User: I have a 69-residue minibinder and its target, the sulfurtransferase complex subunit TusD from Oceanospirillales.

Target: MLGASVNYTILISSSPFQGNQHQLAMRFIRATLESDHSIKRIFFYGDAVLAANRFQTPPQGQKSIAQSWAELAEEISIPLRACIANSVRRGIVDEREAERYNLGPSSIHPSFTLTGLGEMTEVIHDSEKMVQF

Starting design: NERIRRKIEQVLRMFKLMLEDGDEDADEFVEEVIKRYGISMDDLLKAAKKYPKEVEDRLEELKKELEKQ

Folding the sequences together gives this model.
Amino acid sequence: MLGASVNYTILISSSPFQGNQHQLAMRFIRATLESDHSIKRIFFYGDAVLAANRFQTPPQGQKSIAQSWAELAEEISIPLRACIANSVRRGIVDEREAERYNLGPSSIHPSFTLTGLGEMTEVIHDSEKMVQF
Amino acid sequence: NERIRRKIEQVLRMFKLMLEDGDEDADEFVEEVIKRYGISMDDLLKAAKKYPKEVEDRLEELKKELEKQ
Repeated sequence: MLGASVNYTILISSSPFQGNQHQLAMRFIRATLESDHSIKRIFFYGDAVLAANRFQTPPQGQKSIAQSWAELAEEISIPLRACIANSVRRGIVDEREAERYNLGPSSIHPSFTLTGLGEMTEVIHDSEKMVQF
Repeated sequence: NERIRRKIEQVLRMFKLMLEDGDEDADEFVEEVIKRYGISMDDLLKAAKKYPKEVEDRLEELKKELEKQ
């Protein structure tokens, strides 16, 4: 009845290598955008940040989860944000963090951006609903 | 109101994840959201009764710490 849009924050907290929660999240995102709703932010926390590793070698003929997320993000023009503390702890670093810790090459897929505590608190403020995967 | 109730649920859901991950920023996260959004610690504690005991216990500890300052 009401045509009011909902503005979602998508919180991904599951491991990309166990179960199918990342695939379900991607389907939810597509369905939401097809239904006159909007997505403010896609945020990866905990083990979910492993999706942002550019050094994944999936079986022949399959996409890595990082590639799947990257293609979706390009398609919908919504950035992918990963918790910086969780990422660094799991070996996911951008150029700045790689240099800071003297680690060599960056490991983060370029479609993902590392974000800190301040952005996490803004997620609470900015969204009408948070859906967790 | 409903917006505040929703924010409290979001804060607690995020806080629970931070505690499960051993995130050092868990307490600071709560402090920042209380300050920024005007959420009371007592309202968080009331809602936390629906969450694992660790969540409630950590908030009680944080409340005591903030009262000492």

How does the binder sit?

Expert: Its first two helices lie against a largely hydrophobic target patch formed by Leu11, Tyr45, Leu117, Met120, Ile124 and Met130. Binder Met14, Leu17, Met18 and Phe29 cover much of it, while binder Asp21 pairs with target Arg89 and Arg90. All structures and outcomes here are computed predictions, not laboratory measurements.

User: What happens with K7R/F29H? Binder Lys7 touches target Ile124, and Phe29 rests on target Leu117, Met120, Thr121 and Ile124.

Expert: Predicted binding is much weaker. Arg7 only grazes target His125. His29 keeps target Leu117 and hydrogen-bonds to Thr121, but loses Met120 and Ile124. A polar ring probably suits this greasy surface poorly, though either change could contribute.

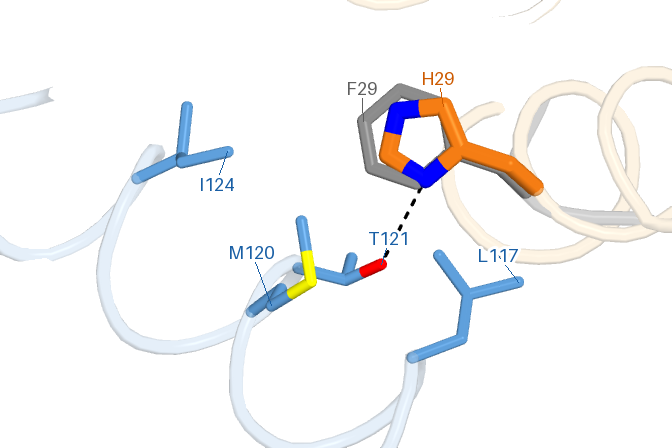
F29H near target Leu117, Met120, Thr121 and Ile124, with the old side chain gray, the new one orange and target residues blue. Only one of the repeated predictions is pictured each time, with dashes for its possible hydrogen bonds; the text counts only contacts that most of the models share.

User: And L17Y/D21E? Binder Leu17 contacts target Leu11, Ser13 and Tyr45, and Asp21 bonds to target Asn86 and both arginines.

Expert: This candidate has weaker predicted binding. Tyr17 gains a hydrogen bond to target Gln132, and Glu21 keeps only the Arg90 salt bridge. Binder Met14 and Met18 both leave target Tyr45, so the bulky ring may disturb nearby packing.

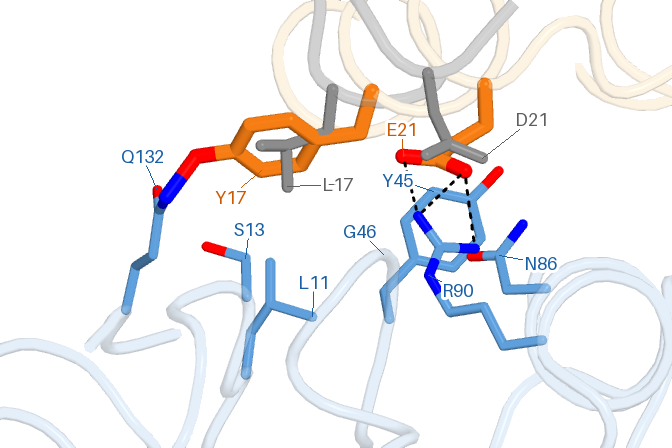
L17Y/D21E with target Leu11, Tyr45, Asn86, Arg90 and Gln132.

User: Suppose D21E comes with a change at binder Val11, which touches target Ile124: V11T/D21E.

Expert: Predicted binding is stronger, making this the best design so far. Thr11 has no lasting contact. The longer Glu21 lies against target Tyr45 and Asn86 while pairing with Arg90, which may explain the gain. It also casts suspicion on Tyr17 in the previous candidate.

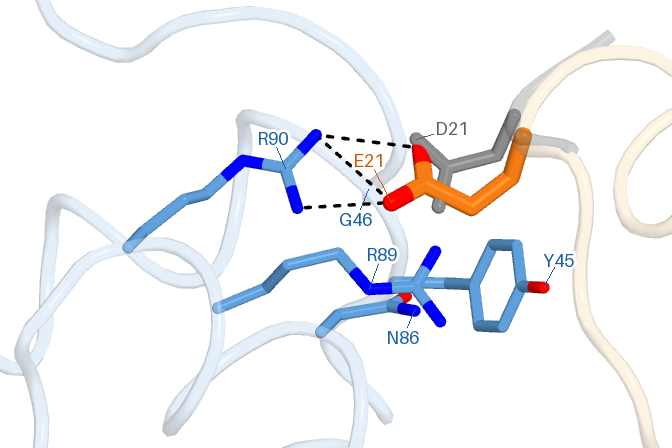
D21E with target Tyr45, Asn86, Arg89 and Arg90.

User: From there, what about Q10E/E28F? Binder Gln10 touches target Met130, and Glu28 touches target Leu117.

Expert: Predicted binding is about the same, so neither is kept. Both retain their partners, and Glu10 adds a hydrogen bond to target Met130's backbone, to no evident benefit.

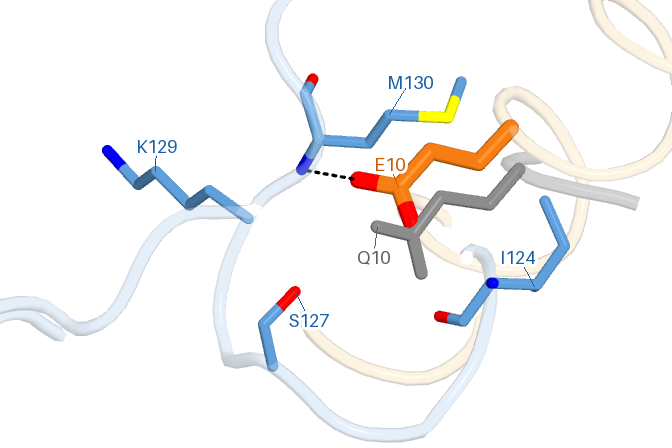
Q10E with target Ile124, Ser127, Lys129 and Met130.

User: Q10Y/L17V also replaces Gln10, along with binder Leu17, now against target Ser13 and Tyr45.

Expert: That weakens predicted binding. Tyr10 adds contacts along target Ser127 to Met130, but Val17 reaches only target Tyr45. Both candidates replacing Leu17 fare worse, suggesting that leucine's shape fits here.

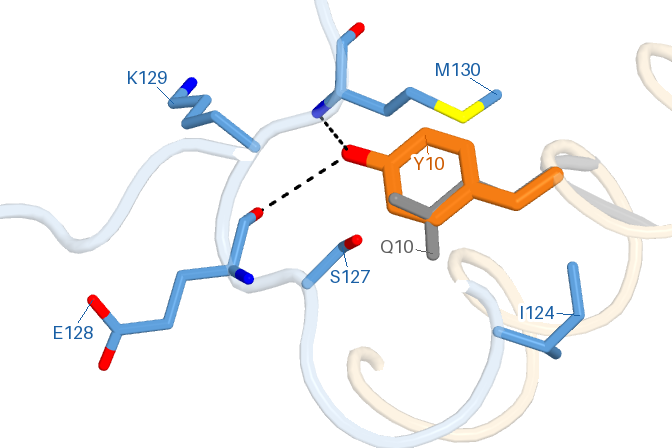
Q10Y with target Ser127, Glu128, Lys129 and Met130.

User: How does D23N/F29M fare? Binder Asp23 hydrogen-bonds to target Tyr45, and Phe29 covers target Leu117, Met120 and Thr121.

Expert: Predicted binding comes out weaker. Asn23 preserves the hydrogen bond, but Met29 touches only target Ile124. The surface seems to need phenylalanine's broad, nonpolar face.

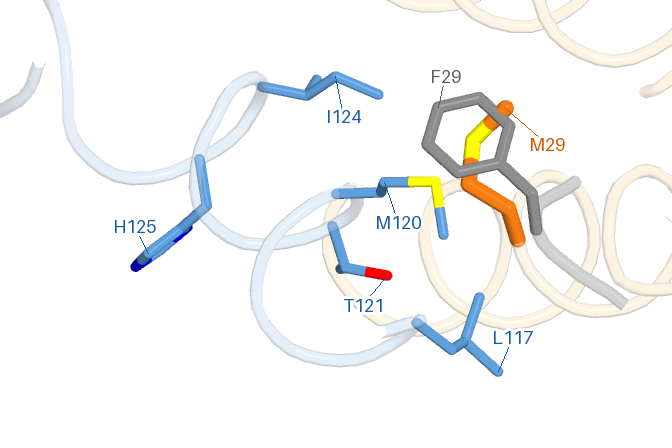
F29M with target Leu117, Met120, Thr121 and Ile124.

User: What about E21Y/D25W? Binder Glu21 holds target Tyr45, Asn86, Arg89 and Arg90, and Asp25 touches target Leu117.

Expert: There is little difference in predicted binding, and neither carries forward. Tyr21 gives up the salt bridge for hydrogen bonds to the backbone of target Ser13 and Asp47. Trp25 contacts target Tyr45, Ala85, Arg89 and Leu117, while binder Asp23 and Glu24 pair with Arg89. Gains and losses may cancel.

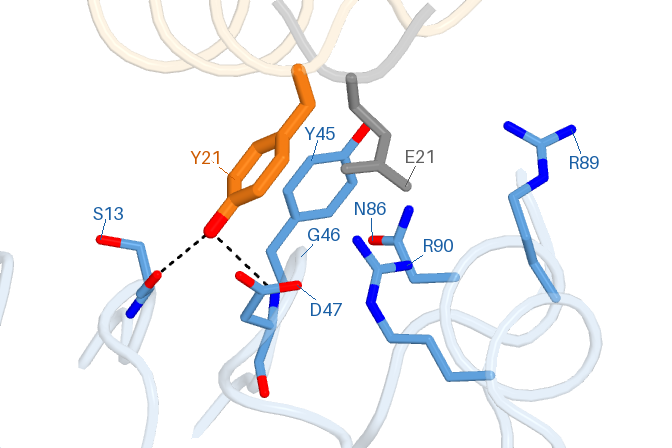
E21Y with target Ser13, Tyr45, Asp47 and Arg90.

User: And Q10M/K16H? Binder Gln10 leans on target Met130, while Lys16 has no regular partner.

Expert: Stronger predicted binding makes this the best design so far. Met10 spans target Ile124 and Met130, and His16 stays clear of the target. A flexible, nonpolar chain between two hydrophobic residues is the likelier explanation.

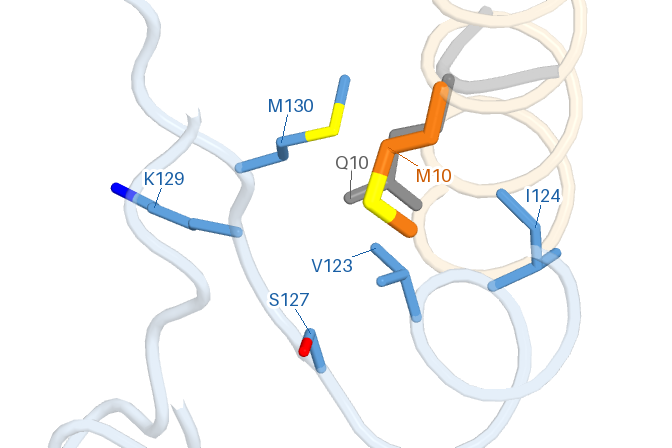
Q10M with target Ile124, Ser127 and Met130.

User: What does M14L/Y37E do? Binder Met14 sits against target Leu11, Met120 and Met130, and Tyr37 against target Thr121, Ile124 and His125.

Expert: Predicted binding strengthens, and both join the best design so far. Leu14 keeps the same partners, perhaps with less flexibility to lose on binding. Glu37 hydrogen-bonds to target His125, and binder Arg36 gains a salt bridge with target Glu122. Either change could be responsible.

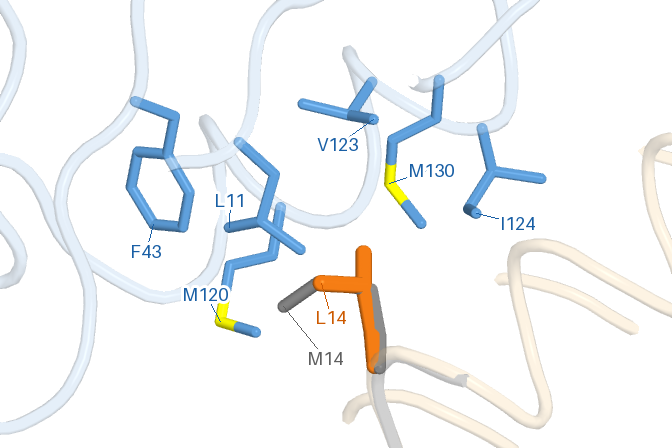
M14L with target Leu11, Met120 and Met130.

User: Then R6Q/L14N? Binder Arg6 just brushes target Glu128, and Leu14 has those three hydrophobic partners.

Expert: Far weaker binding is predicted. Gln6 skims target Ser127, and Asn14 retains only target Met120. Binder Glu21 also loses its packing. Placing an amide among nonpolar side chains is probably costly.

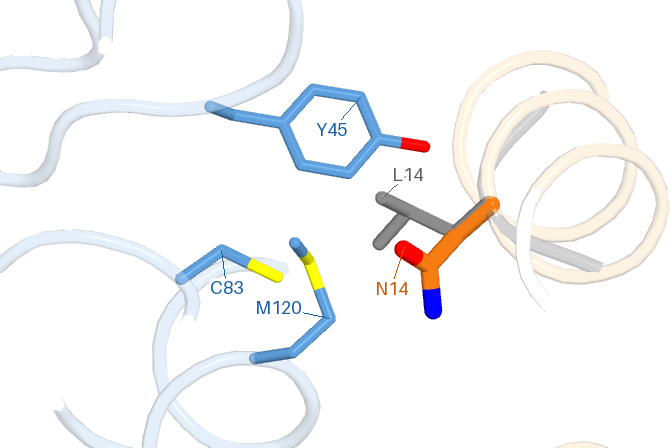
L14N with target Tyr45, Cys83 and Met120, the old binder overlaid on the new pose.

User: What if R6Q accompanies a change at binder Val33, which touches target Ile124: R6Q/V33T?

Expert: Predicted binding holds level, so neither is adopted. Gln6 grazes target Glu128, and the similarly shaped Thr33 keeps target Ile124. Since R6Q is tolerated here, Asn14 probably caused the previous loss.

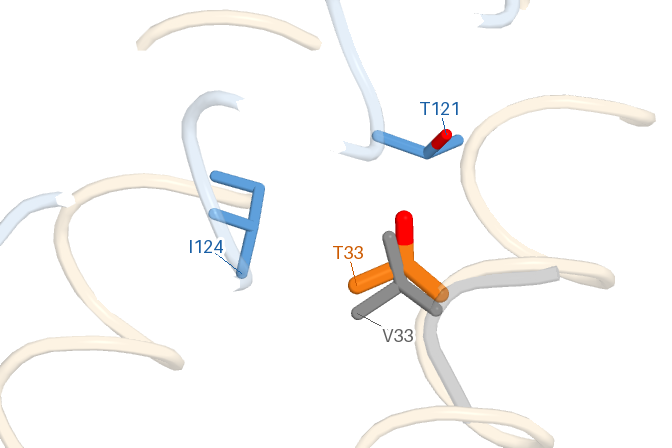
V33T with target Thr121 and Ile124.

User: How about R13Q/E28V? Binder Arg13 lies on target Met130, and Glu28 on target Leu117.

Expert: Predicted binding is essentially unchanged, and both are set aside. Those contacts persist, and Gln13 adds a hydrogen bond to target Gln132, which may merely replace bonds to water.

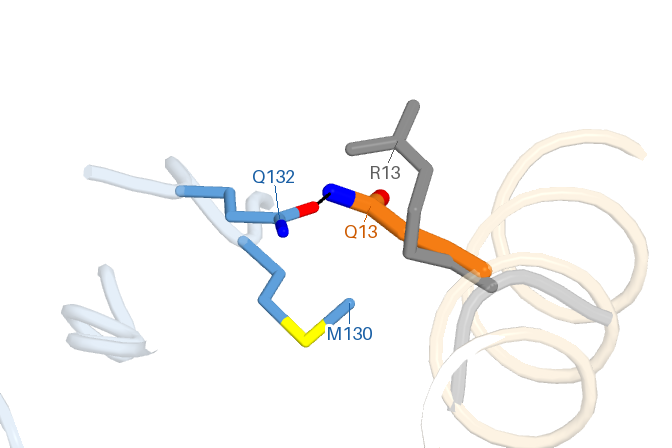
R13Q with target Met130 and Gln132.

User: E28Q/E32L alters that same Glu28, plus binder Glu32, which hardly reaches target Thr121.

Expert: This candidate matches the best design so far in predicted binding without replacing it. Gln28 keeps target Leu117, and Leu32 settles against Leu117 and Thr121. The contacts don't explain why the extra packing brings nothing.

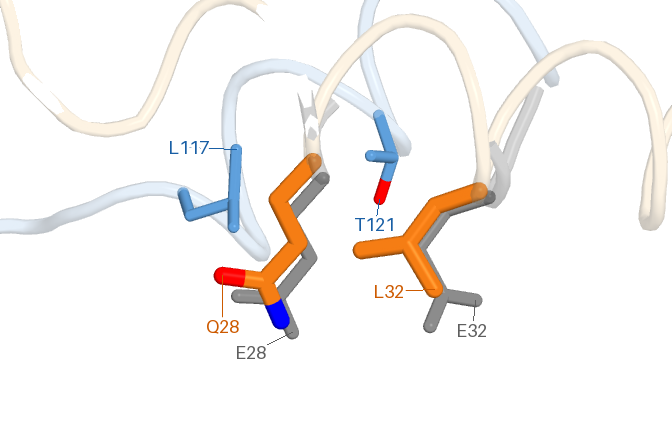
E28Q/E32L with target Leu117 and Thr121.

User: And L14A/E37S? Binder Leu14 contacts target Leu11, Met120 and Met130, and Glu37 bonds to target His125.

Expert: Predicted binding is much weaker. Ala14 reaches only target Met120, and Ser37 loses the hydrogen bond. Both look too short, and alanine probably leaves a hydrophobic gap.

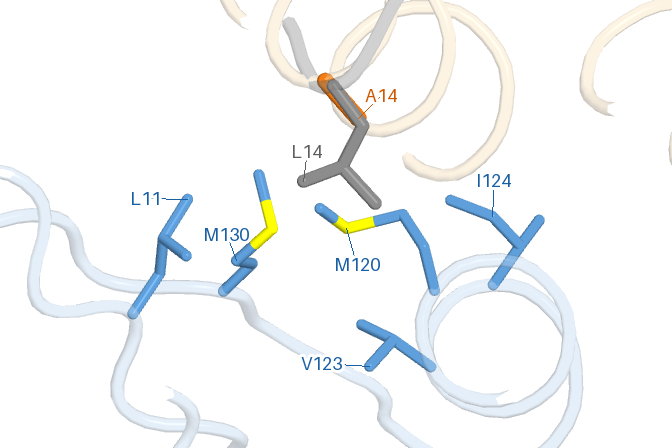
L14A with target Leu11, Met120 and Met130.

User: What about E61K/K68A? Both residues are on the binder's fourth helix, with no consistent target contact.

Expert: Predicted binding stays much the same, and neither is retained. The replacements are also off the interface, which likely explains it.

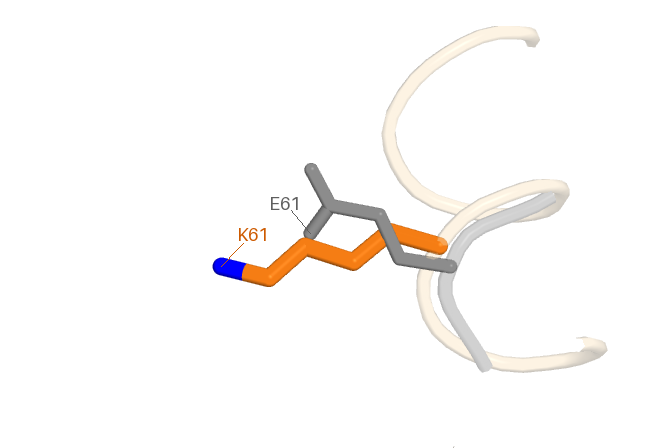
E61K, with no target residue near enough to draw.

User: And E21R/E32D? Binder Glu21 touches target Tyr45 and Asn86 and pairs with Arg90, while Glu32 grazes target Thr121.

Expert: Predicted binding is far weaker, and the binder shifts position. Arg21 hydrogen-bonds to target Ser13 and the Phe133 backbone, Asp32 makes no lasting contact, and binder Met10, Leu14 and Phe29 each lose a partner. Repulsion from target Arg89 and Arg90 is a plausible cause.

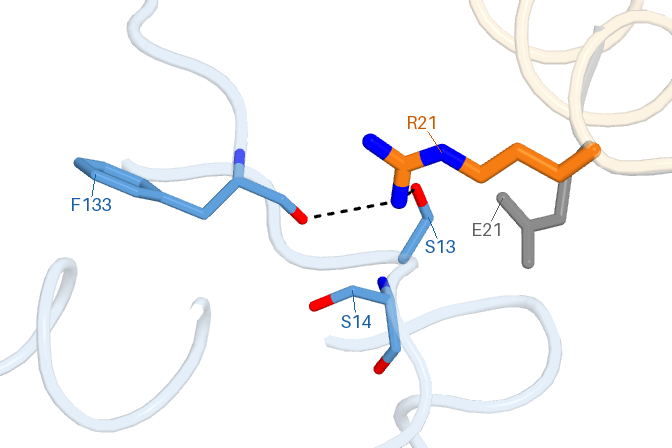
E21R with target Ser13, Ser14 and Phe133, the old binder overlaid on the new pose.

User: Which design is best overall, and what does this target want?

Expert: The best carries Q10M/V11T/M14L/K16H/D21E/Y37E. Its predicted binding is much stronger than the starting design's, and its interface is modelled with confidence.

Best design: NERIRRKIEMTLRLFHLMLEEGDEDADEFVEEVIKREGISMDDLLKAAKKYPKEVEDRLEELKKELEKQ

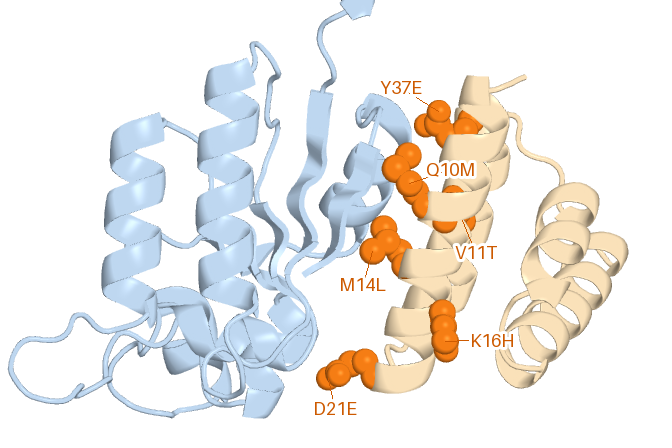
The whole final complex, target pale blue and binder pale orange, with side chains that differ from the start as orange spheres.

The predictions favor a nonpolar center on the binder: Leu14 against target Leu11, Met120 and Met130, Phe29 across target Leu117 to Ile124, Met10 between target Ile124 and Met130, and Leu17 on target Tyr45. Around it, they favor acidic side chains, with binder Glu21 near target Arg90 and Glu37 at target His125. Binder positions 6, 13, 28, 61 and 68 appear tolerant.

Although every change came paired with another, the predictions argue against small or polar residues at binder position 14, replacing Phe29 or Leu17, and a positive charge at position 21. Extra hydrogen bonds do not appear to make up for lost central packing.